# Reshaping an antibody Fv against RNA polymerase subunit Rpo5

The target, DNA-directed RNA polymerase subunit Rpo5: MKISSHEMVPTHEIIPREEIPLLLEKYSIKMQQFPKLLDTDPLVLEIGATPGDVVKITRMSPTAGESTYYRLVIATSL

The starting antibody Fv: VH: EVQLVESGGGLVQPKGSLKLSCAASGFTFSDYAMNWVRQAPGKGLEWVARIRIKSLNYATYYADSVKDRFTISRDDSQSMLYLQMNNLKTEDTAMYYCVRDAEIEERDELLIVLEYWGQGTLVTVSA VL: DIQMTQSTSSLSASLGDRVTISCRASQDIVDLLNWYQQKPDGTVKVLIYYASNRLSGVPSRFSGSGSGTDYSLTISNLEQEDIATYFCQQTLSLPLTFGGGTKLEIK

In silico complex, binder last:
Amino acid sequence: MKISSHEMVPTHEIIPREEIPLLLEKYSIKMQQFPKLLDTDPLVLEIGATPGDVVKITRMSPTAGESTYYRLVIATSL
Amino acid sequence: EVQLVESGGGLVQPKGSLKLSCAASGFTFSDYAMNWVRQAPGKGLEWVARIRIKSLNYATYYADSVKDRFTISRDDSQSMLYLQMNNLKTEDTAMYYCVRDAEIEERDELLIVLEYWGQGTLVTVSA
Amino acid sequence: DIQMTQSTSSLSASLGDRVTISCRASQDIVDLLNWYQQKPDGTVKVLIYYASNRLSGVPSRFSGSGSGTDYSLTISNLEQEDIATYFCQQTLSLPLTFGGGTKLEIK
């Protein structure tokens, strides 16, 4: 069954590269603190993200509402 | 043992074309992403292009300096890598290396490491 | 694109010395950095991957360190065979980019 059509499936968007420093400053974090997302991940391929992109993930929960987190796309050897 | 043998280099005039070949042996060619890396005389290394495996639709990537002029391709049945170079410029003069990735996994990541290099083929672009 | 800078283009040292070659990235590359050795005859060998891991067969006198934007290759107890040009290379994103190289010579 395809989960992507369900309302609880998170949305994904690519953060413009020039906005990444602002994001790091806003949350007082470093690039290495982002969880990684391999460039072979089907999601990365679907949204057209490339290595070095930061992907914003917005997840809706029936009880907690909207939550947002980020992943760093990295290049792989395949 | 892994072997990569480049050929097809030579002297060509500006705006000309040249096709480089790389014959691979000693490993299952279709399992690996492949690269071209170049080095202009007396200069540093410059990555040129990369082509991924079949399961990733043979996706290709290029350095900005060669984008839209060079085309990387592969023939897995013959274990061959190619670089079609069009509209050549004097700054394309370089030794061109065929390069295979290492198979290294670290921290749950499949790392790109340019491990196996051929001996290179010289391309000279001169009026 | 991520720019890689090796501020020292040439370095002279004596046999037995400890030398350090620096590399700086234009952005945080999260340790996704490799070091390559190119011998005078043109042959290229990878020494270090993921900033600090030696490949099999690389002498232990080679070590990599650093994080974020600043990385170093250290060669302890310098030997004649270490005469080469050393390149750093980021592997976070495509296009892959190399530093300009540091040529190591023996005094």

The site centers on the target's last residues, I74, A75, T76, S77 and L78, where a strand runs out into a tail. The heavy chain (HC) surrounds this tail and reaches D39 and T40. The light chain (LC) covers a largely nonpolar patch formed by M31, P51, L72 and I74.

Antibody residues carry the prefix HC or LC and are numbered sequentially along each chain; unprefixed residues belong to the target. Each design modifies the best one so far, the incumbent. All structures and outcomes here are computed, and none comes from an experiment.

## Design 1: HC R50H, HC D108E, HC L110F, HC I112V

HC R50 hydrogen-bonds to the backbone of T76 and S77, and HC D108 grazes L38. HC L110 shares a backbone hydrogen bond with S77 and rests on L78, while HC I112 lies against A75 and T76.

The predicted effect of these replacements on binding is negative. No reliable complex emerges. Histidine may be too short to reach the tail, but any of the four could be responsible.

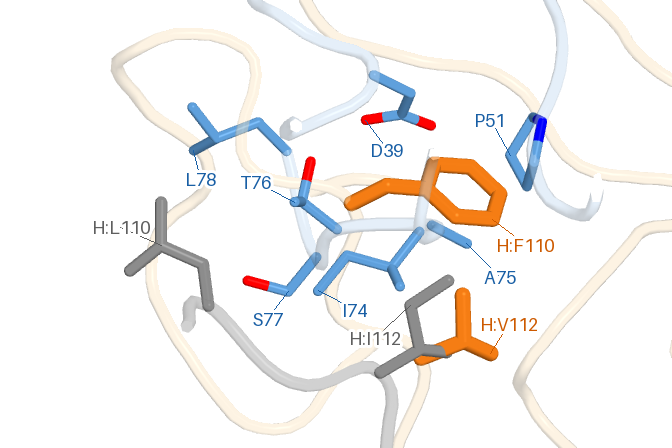
HC L110F and HC I112V overlaid on the earlier pose near A75 to L78, with old side chains gray, new ones orange and target residues blue. Each close-up shows one of several predicted models, with close polar atoms joined by dashes; some don't hold up in repeat predictions, and the text doesn't count them.

## Design 2: HC L56Y, HC L111E

HC L56 sits against T40 and L78, and HC L111 just brushes S77.

The prediction for this pair is unfavorable. The antibody cannot be placed with confidence, so contacts cannot tell us whether the larger ring or the new charge matters.

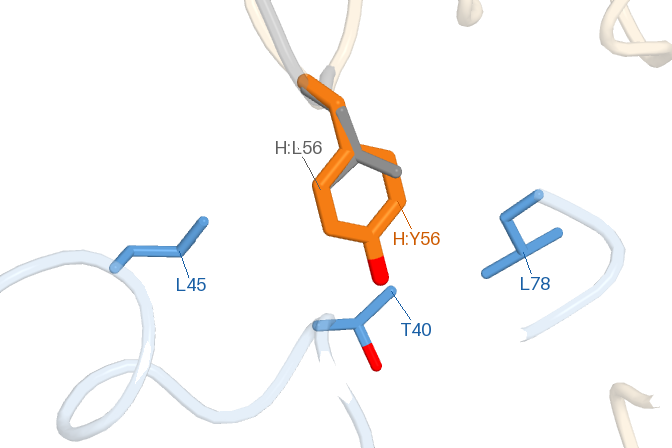
HC L56Y overlaid on the earlier pose, with T40, L45 and L78.

## Design 3: HC R52A, HC L111T, HC I112L, LC D28L

HC R52 forms a salt bridge with D39, hydrogen-bonds to T76 and touches L78. HC L111 skims S77, HC I112 meets A75 and T76, and LC D28 leans on M31.

Predicted affinity goes down, and the binding geometry is uncertain. Alanine cannot make arginine's polar contacts, which is one possible cause among several.

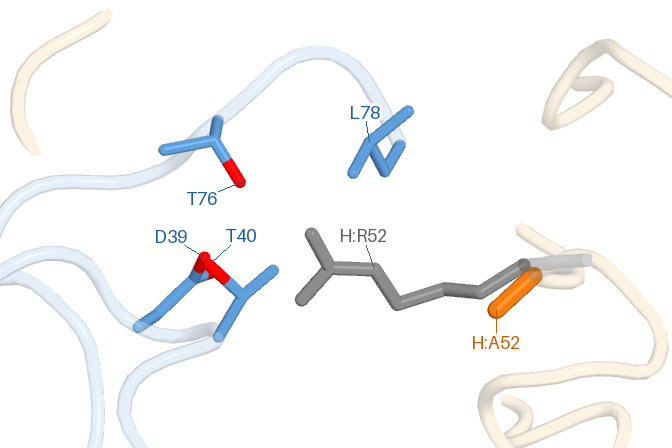
HC R52A overlaid on the earlier pose, with D39, T76 and L78.

## Design 4: HC R52K, HC D101Y

Lysine keeps the positive charge that HC R52 presents to D39. Tyrosine puts a ring where HC D101 touches S77.

Together they weaken predicted binding, and the starting antibody remains the incumbent. Without a dependable pose, crowding near S77 and lost arginine hydrogen bonds are only guesses.

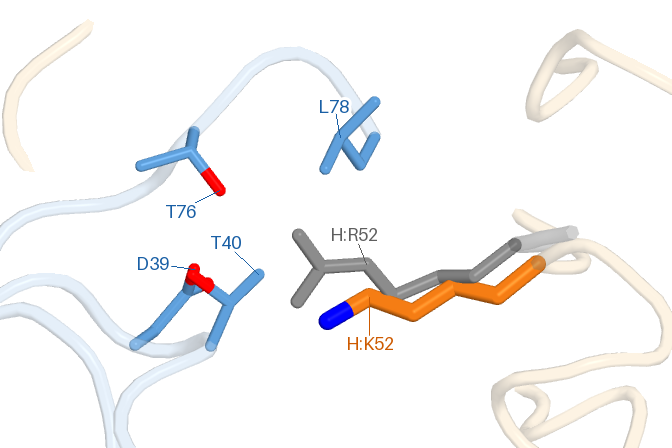
HC R52K overlaid on the earlier pose, with D39, T76 and L78.

## Design 5: HC R52N, HC D101E, HC L110P, LC L94Y

HC R52 engages D39, T76 and L78, HC D101 touches S77, and HC L110 holds S77 and L78. LC L94 scarcely reaches P51.

With these replacements, modelled binding appears greatly enhanced, and this design becomes the incumbent. HC N52 gives up the salt bridge but hydrogen-bonds to the S77 backbone, and the longer HC E101 also bonds to S77. HC P110 keeps the backbone bond to S77 and touches T76, while LC Y94 lies across P51 and A75.

Polar groups converging on S77, a loop stiffened by proline and broader aromatic packing could all contribute. None is tested alone.

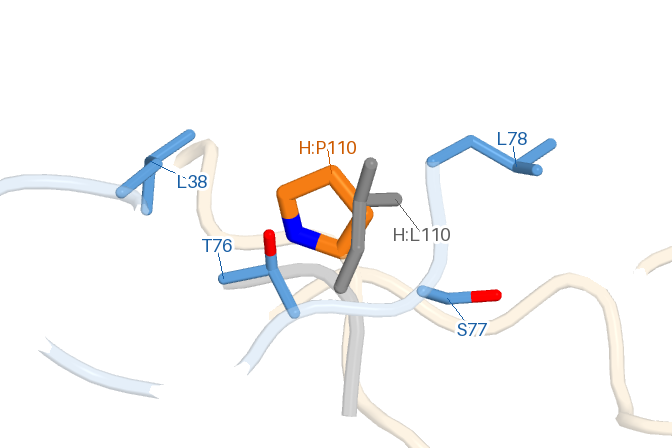
HC L110P with L38, T76, S77 and L78.

## Design 6: HC E105K, LC L92F

HC E105 has no lasting contact with the target. LC L92 touches I74 and shares a backbone hydrogen bond with A75.

Were the antibody to take on this pair, the expected result would be better binding, so both are carried forward. LC F92 retains the old contacts and adds G52 and L72, although HC R50 and HC P110 lose their hold on T76. The ring's wider coverage of the nonpolar patch is the likelier explanation. HC K105 still has no steady partner, but a charge effect remains possible.

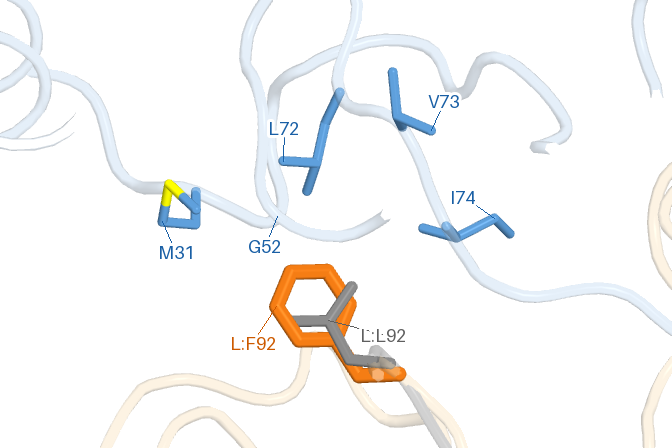
LC L92F with G52, L72 and I74.

## Design 7: HC A33G, LC V30L, LC L32I, LC T91E

LC V30 nestles among M31, Q32, K36 and L72, and LC L32 rests on I74. HC A33 grazes L78, as LC T91 does A75.

The computed effect on binding is strongly negative, with no trustworthy pose. The patch may tolerate reshaped side chains poorly, or glutamate may bring an unpaired charge near A75.

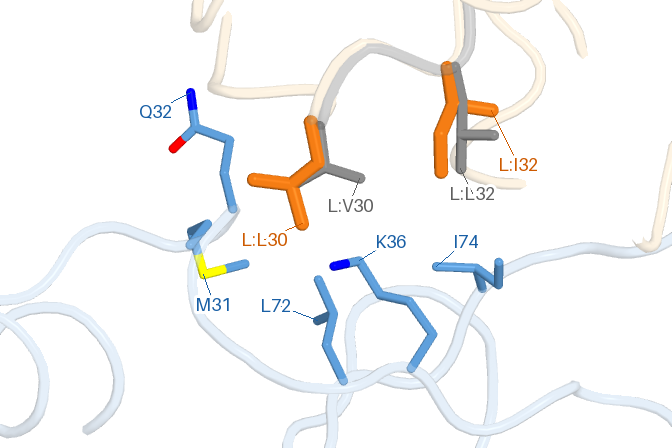
LC V30L and LC L32I overlaid on the earlier pose, with M31, Q32, K36, L72 and I74.

## Design 8: HC A33I, HC I112L

HC A33 lies at the edge of L78, while HC I112 runs along A75, T76 and S77.

The predicted effect is unfavorable. HC L112 keeps only A75, and HC I33 merely skims T76 and S77. HC R50 gains bonds to D39 and T76, but both it and HC N52 release the S77 backbone. The new contacts apparently cannot make up for a looser grip on S77.

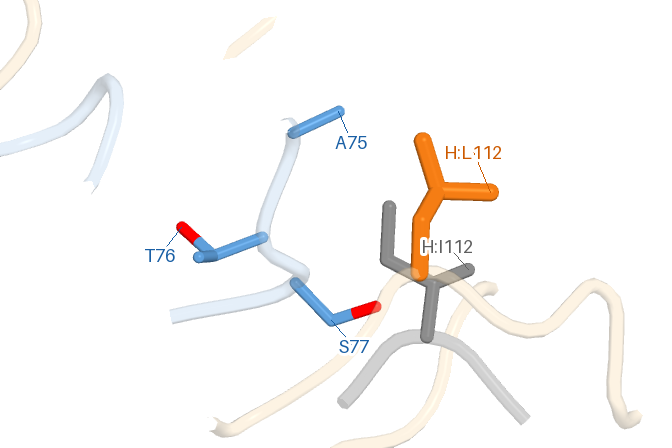
HC I112L with A75, T76 and S77.

## Design 9: HC E109I, LC L32V

HC E109 lies against K36, L38 and I74, and LC L32 also touches I74.

Predicted affinity stays about the same, so the incumbent stands. HC I109 meets the same partners, the shorter LC V32 loses I74, and HC P110 loses its packing against S77. A gain and a loss may be cancelling, or both replacements may matter little.

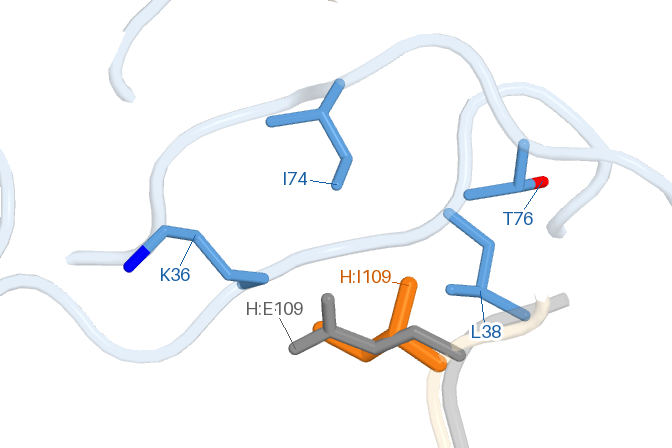
HC E109I with K36, L38 and I74.

## Design 10: HC E109I, HC P110E, LC L32A, LC S93V

HC E109 contacts K36, L38 and I74, and HC P110 contacts L38 and S77. LC L32 meets I74, and LC S93 meets P51.

This set leaves predicted binding essentially unchanged and is not kept. HC I109 and LC V93 preserve their positions' contacts. HC E110 keeps the S77 backbone bond and trades its packing for L78 and a bond to T76. LC A32 falls short of I74, which may offset gains elsewhere.

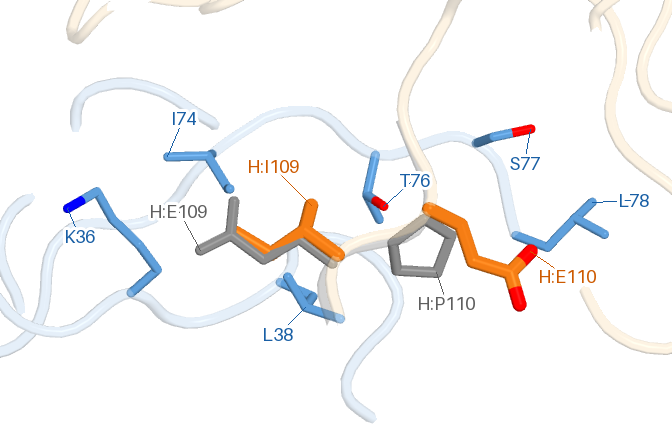
HC P110E and HC E109I with K36, L38, I74 and T76 to L78.

## Design 11: LC D28N, LC L32V

LC D28 rests against M31, and LC L32 against I74.

In the presence of this pair, modelled binding appears sharply diminished. LC N28 still touches M31, but LC V32 loses I74, LC V30 loses K36, LC S93 loses P51, and HC P110 no longer packs against S77. The light chain seems to sit less snugly. LC L32V also appears in the neutral design 9, so either HC I109 compensates there or removing the LC D28 charge is costly here.

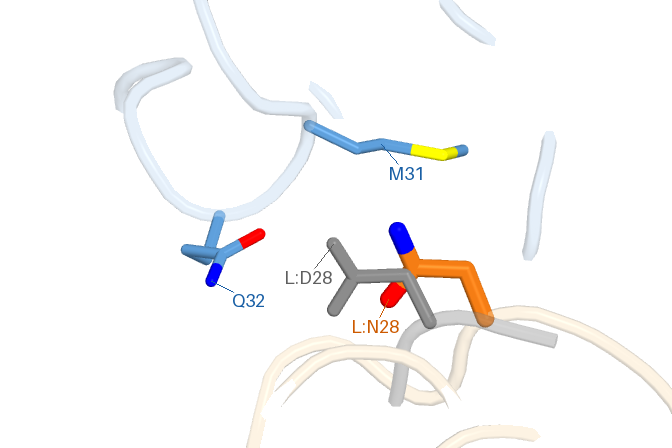
LC D28N with M31 and Q32.

## Design 12: HC D31M, HC R50H

HC D31 only brushes L78. HC R50 lies against S77 and hydrogen-bonds to its backbone.

Adopting these replacements would bring a large predicted loss of binding. HC M31 stays peripheral, HC H50 hardly reaches S77, and HC P110 loses both its backbone bond and its packing there. Arginine's reach probably helps position the tail for its neighbors, a reading consistent with design 1.

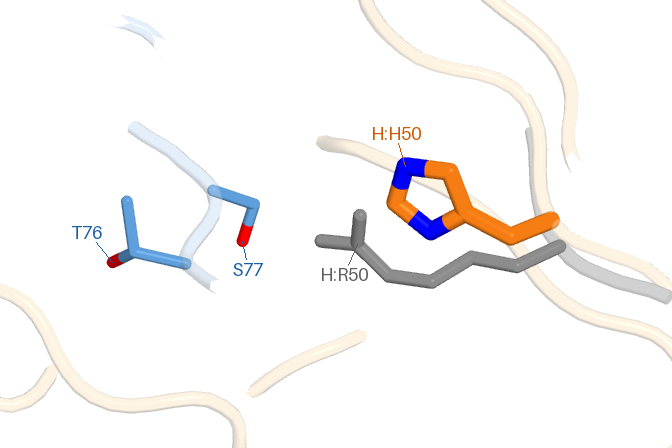
HC R50H with T76 and S77.

## Design 13: HC E109I, LC S93V

HC E109 spans K36, L38 and I74, while LC S93 touches P51.

The predicted effect on binding is positive, making this the new incumbent. Both new side chains keep the same partners. HC R50 regains its bond to the T76 backbone, while HC P110 loses its packing against S77.

Nonpolar side chains probably suit L38, I74 and P51 because they cost less to remove from water. Design 10 contains both replacements without a gain, which suggests that HC P110E, LC L32A or both cancel the benefit there.

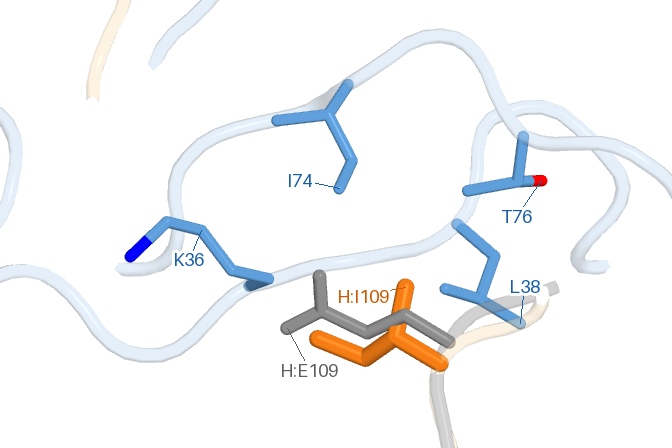
HC E109I with K36, L38, I74 and T76.

## Design 14: HC I109L, LC F92L

HC I109 touches K36, L38 and I74. LC F92, here returned to leucine, covers G52, L72 and I74.

The computed effect on binding is unfavorable. HC L109 loses L38, and LC L92 loses G52 and L72. Both positions remain hydrophobic, so shape and coverage appear to matter as well.

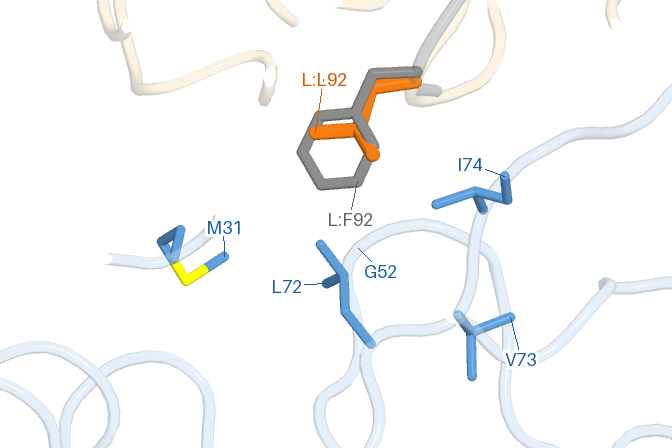
LC F92L with G52, L72 and I74.

## Design 15: HC I53Y, LC D28E

HC I53 leans on L78, and LC D28 on M31.

Predicted affinity falls steeply. Both new residues keep those partners, but HC N52 loses its S77 bond, HC R50 its S77 packing, and HC I109 its contact with L38. The bulky tyrosine may displace the tail, though the longer LC E28 could share the blame.

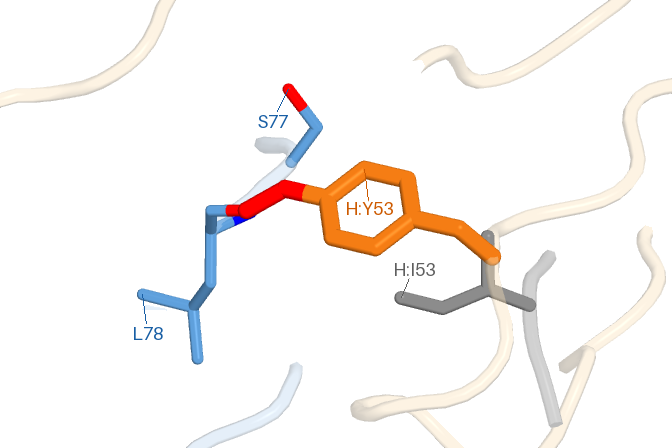
HC I53Y with S77 and L78.

## Design 16: HC A33R, LC L32M

HC A33 makes only glancing contact with S77 and L78. LC L32 sits on I74.

The pair greatly weakens predicted binding. LC M32 retains I74, and HC R33 touches S77 and L78 and bonds to the S77 backbone. HC P110 and HC L111 gain hydrogen bonds too. However, HC N52 loses its S77 bond, HC R50 its S77 packing, and HC I53 its contact with L78. Arginine may win its contacts by disturbing a better arrangement.

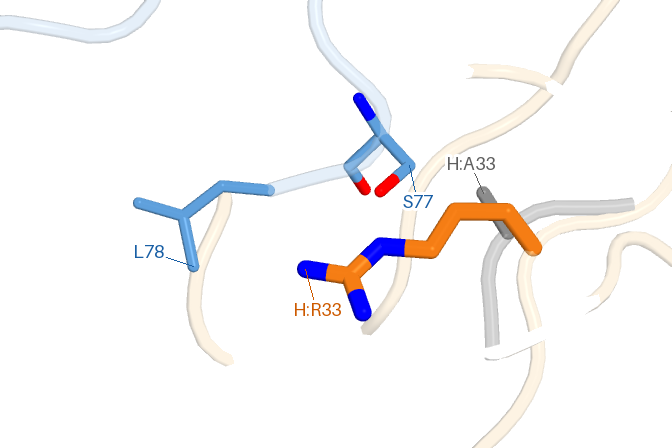
HC A33R with S77 and L78.

## Design 17: HC A33W, HC I112V

HC A33 borders S77 and L78, and HC I112 supports A75, T76 and S77.

With this pair, modelled binding appears much diminished. HC W33 reaches T40, S77 and L78, while HC V112 keeps only T76. Both HC R50 and HC N52 lose their bonds to S77. As in design 8, extra bulk beside the tail and reduced support along it may shift it out of place.

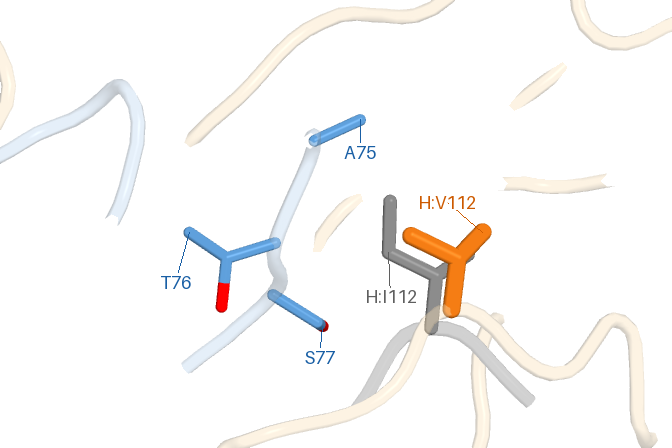
HC I112V with A75, T76 and S77.

## Design 18: HC I53W, HC P110M

HC I53 contacts L78. HC P110 touches L38 and shares a backbone bond with S77.

Taking on both would cause a large drop in predicted binding. HC W53 still meets L78. HC M110 keeps the backbone bond and adds contacts along the tail, but leaves L38. HC N52 again loses its S77 bond, and HC R50 its packing there. Crowding by tryptophan or loss of proline's rigidity could explain this.

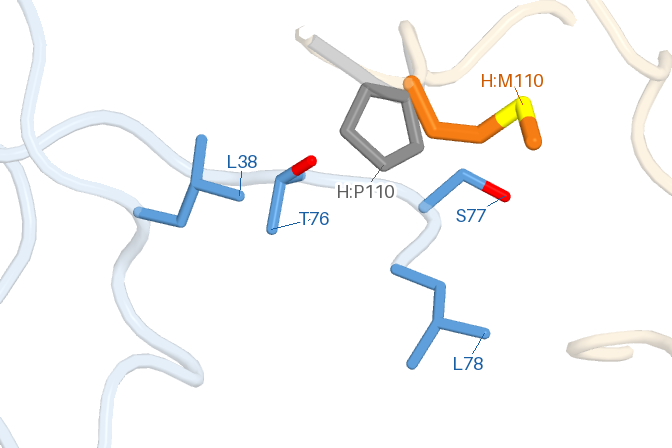
HC P110M with L38, T76, S77 and L78.

## The resulting antibody

Design 13 is the best overall, with a confidently modelled interface and far better predicted binding than the start. It carries HC R52N, HC D101E, HC E105K, HC E109I, HC L110P, LC L92F, LC S93V and LC L94Y.

Its sequence: VH: EVQLVESGGGLVQPKGSLKLSCAASGFTFSDYAMNWVRQAPGKGLEWVARINIKSLNYATYYADSVKDRFTISRDDSQSMLYLQMNNLKTEDTAMYYCVREAEIKERDIPLIVLEYWGQGTLVTVSA VL: DIQMTQSTSSLSASLGDRVTISCRASQDIVDLLNWYQQKPDGTVKVLIYYASNRLSGVPSRFSGSGSGTDYSLTISNLEQEDIATYFCQQTFVYPLTFGGGTKLEIK

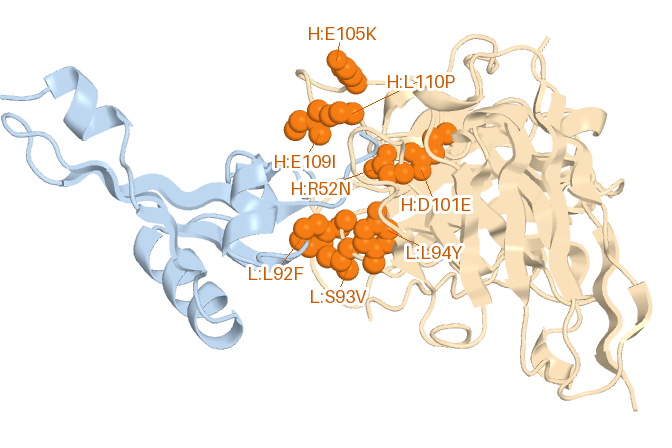
The whole final complex, with the target pale blue, the antibody pale orange and side chains that differ from the start as orange spheres.

## What Rpo5 wants from a binder

The predictions favor a precise polar grip on the tail, especially S77. A long arginine at HC 50, a compact amide at HC 52, glutamate at HC 101 and the backbone of HC P110 all hydrogen-bond to it. Aliphatic side chains flank this grip, with HC I112 along A75 to S77, and HC I53 and HC L56 against L78. The starting salt bridge to D39 appears dispensable.

On the neighboring patch, they favor well-fitted nonpolar coverage: isoleucine at HC 109 against L38 and I74, phenylalanine at LC 92 over G52, L72 and I74, and valine at LC 93 and tyrosine at LC 94 against P51. LC L32 retains the reach to I74, while LC D28 and LC V30 stay against M31.

They disfavor designs with bulk at HC 33, aromatic rings at HC 53, histidine at HC 50, or leucine or valine at HC 112. Because these replacements are all tested in combinations, each preference is an inference. The recurring warning is that added contacts do not improve predicted binding when they come at the expense of the hydrogen bonds to S77.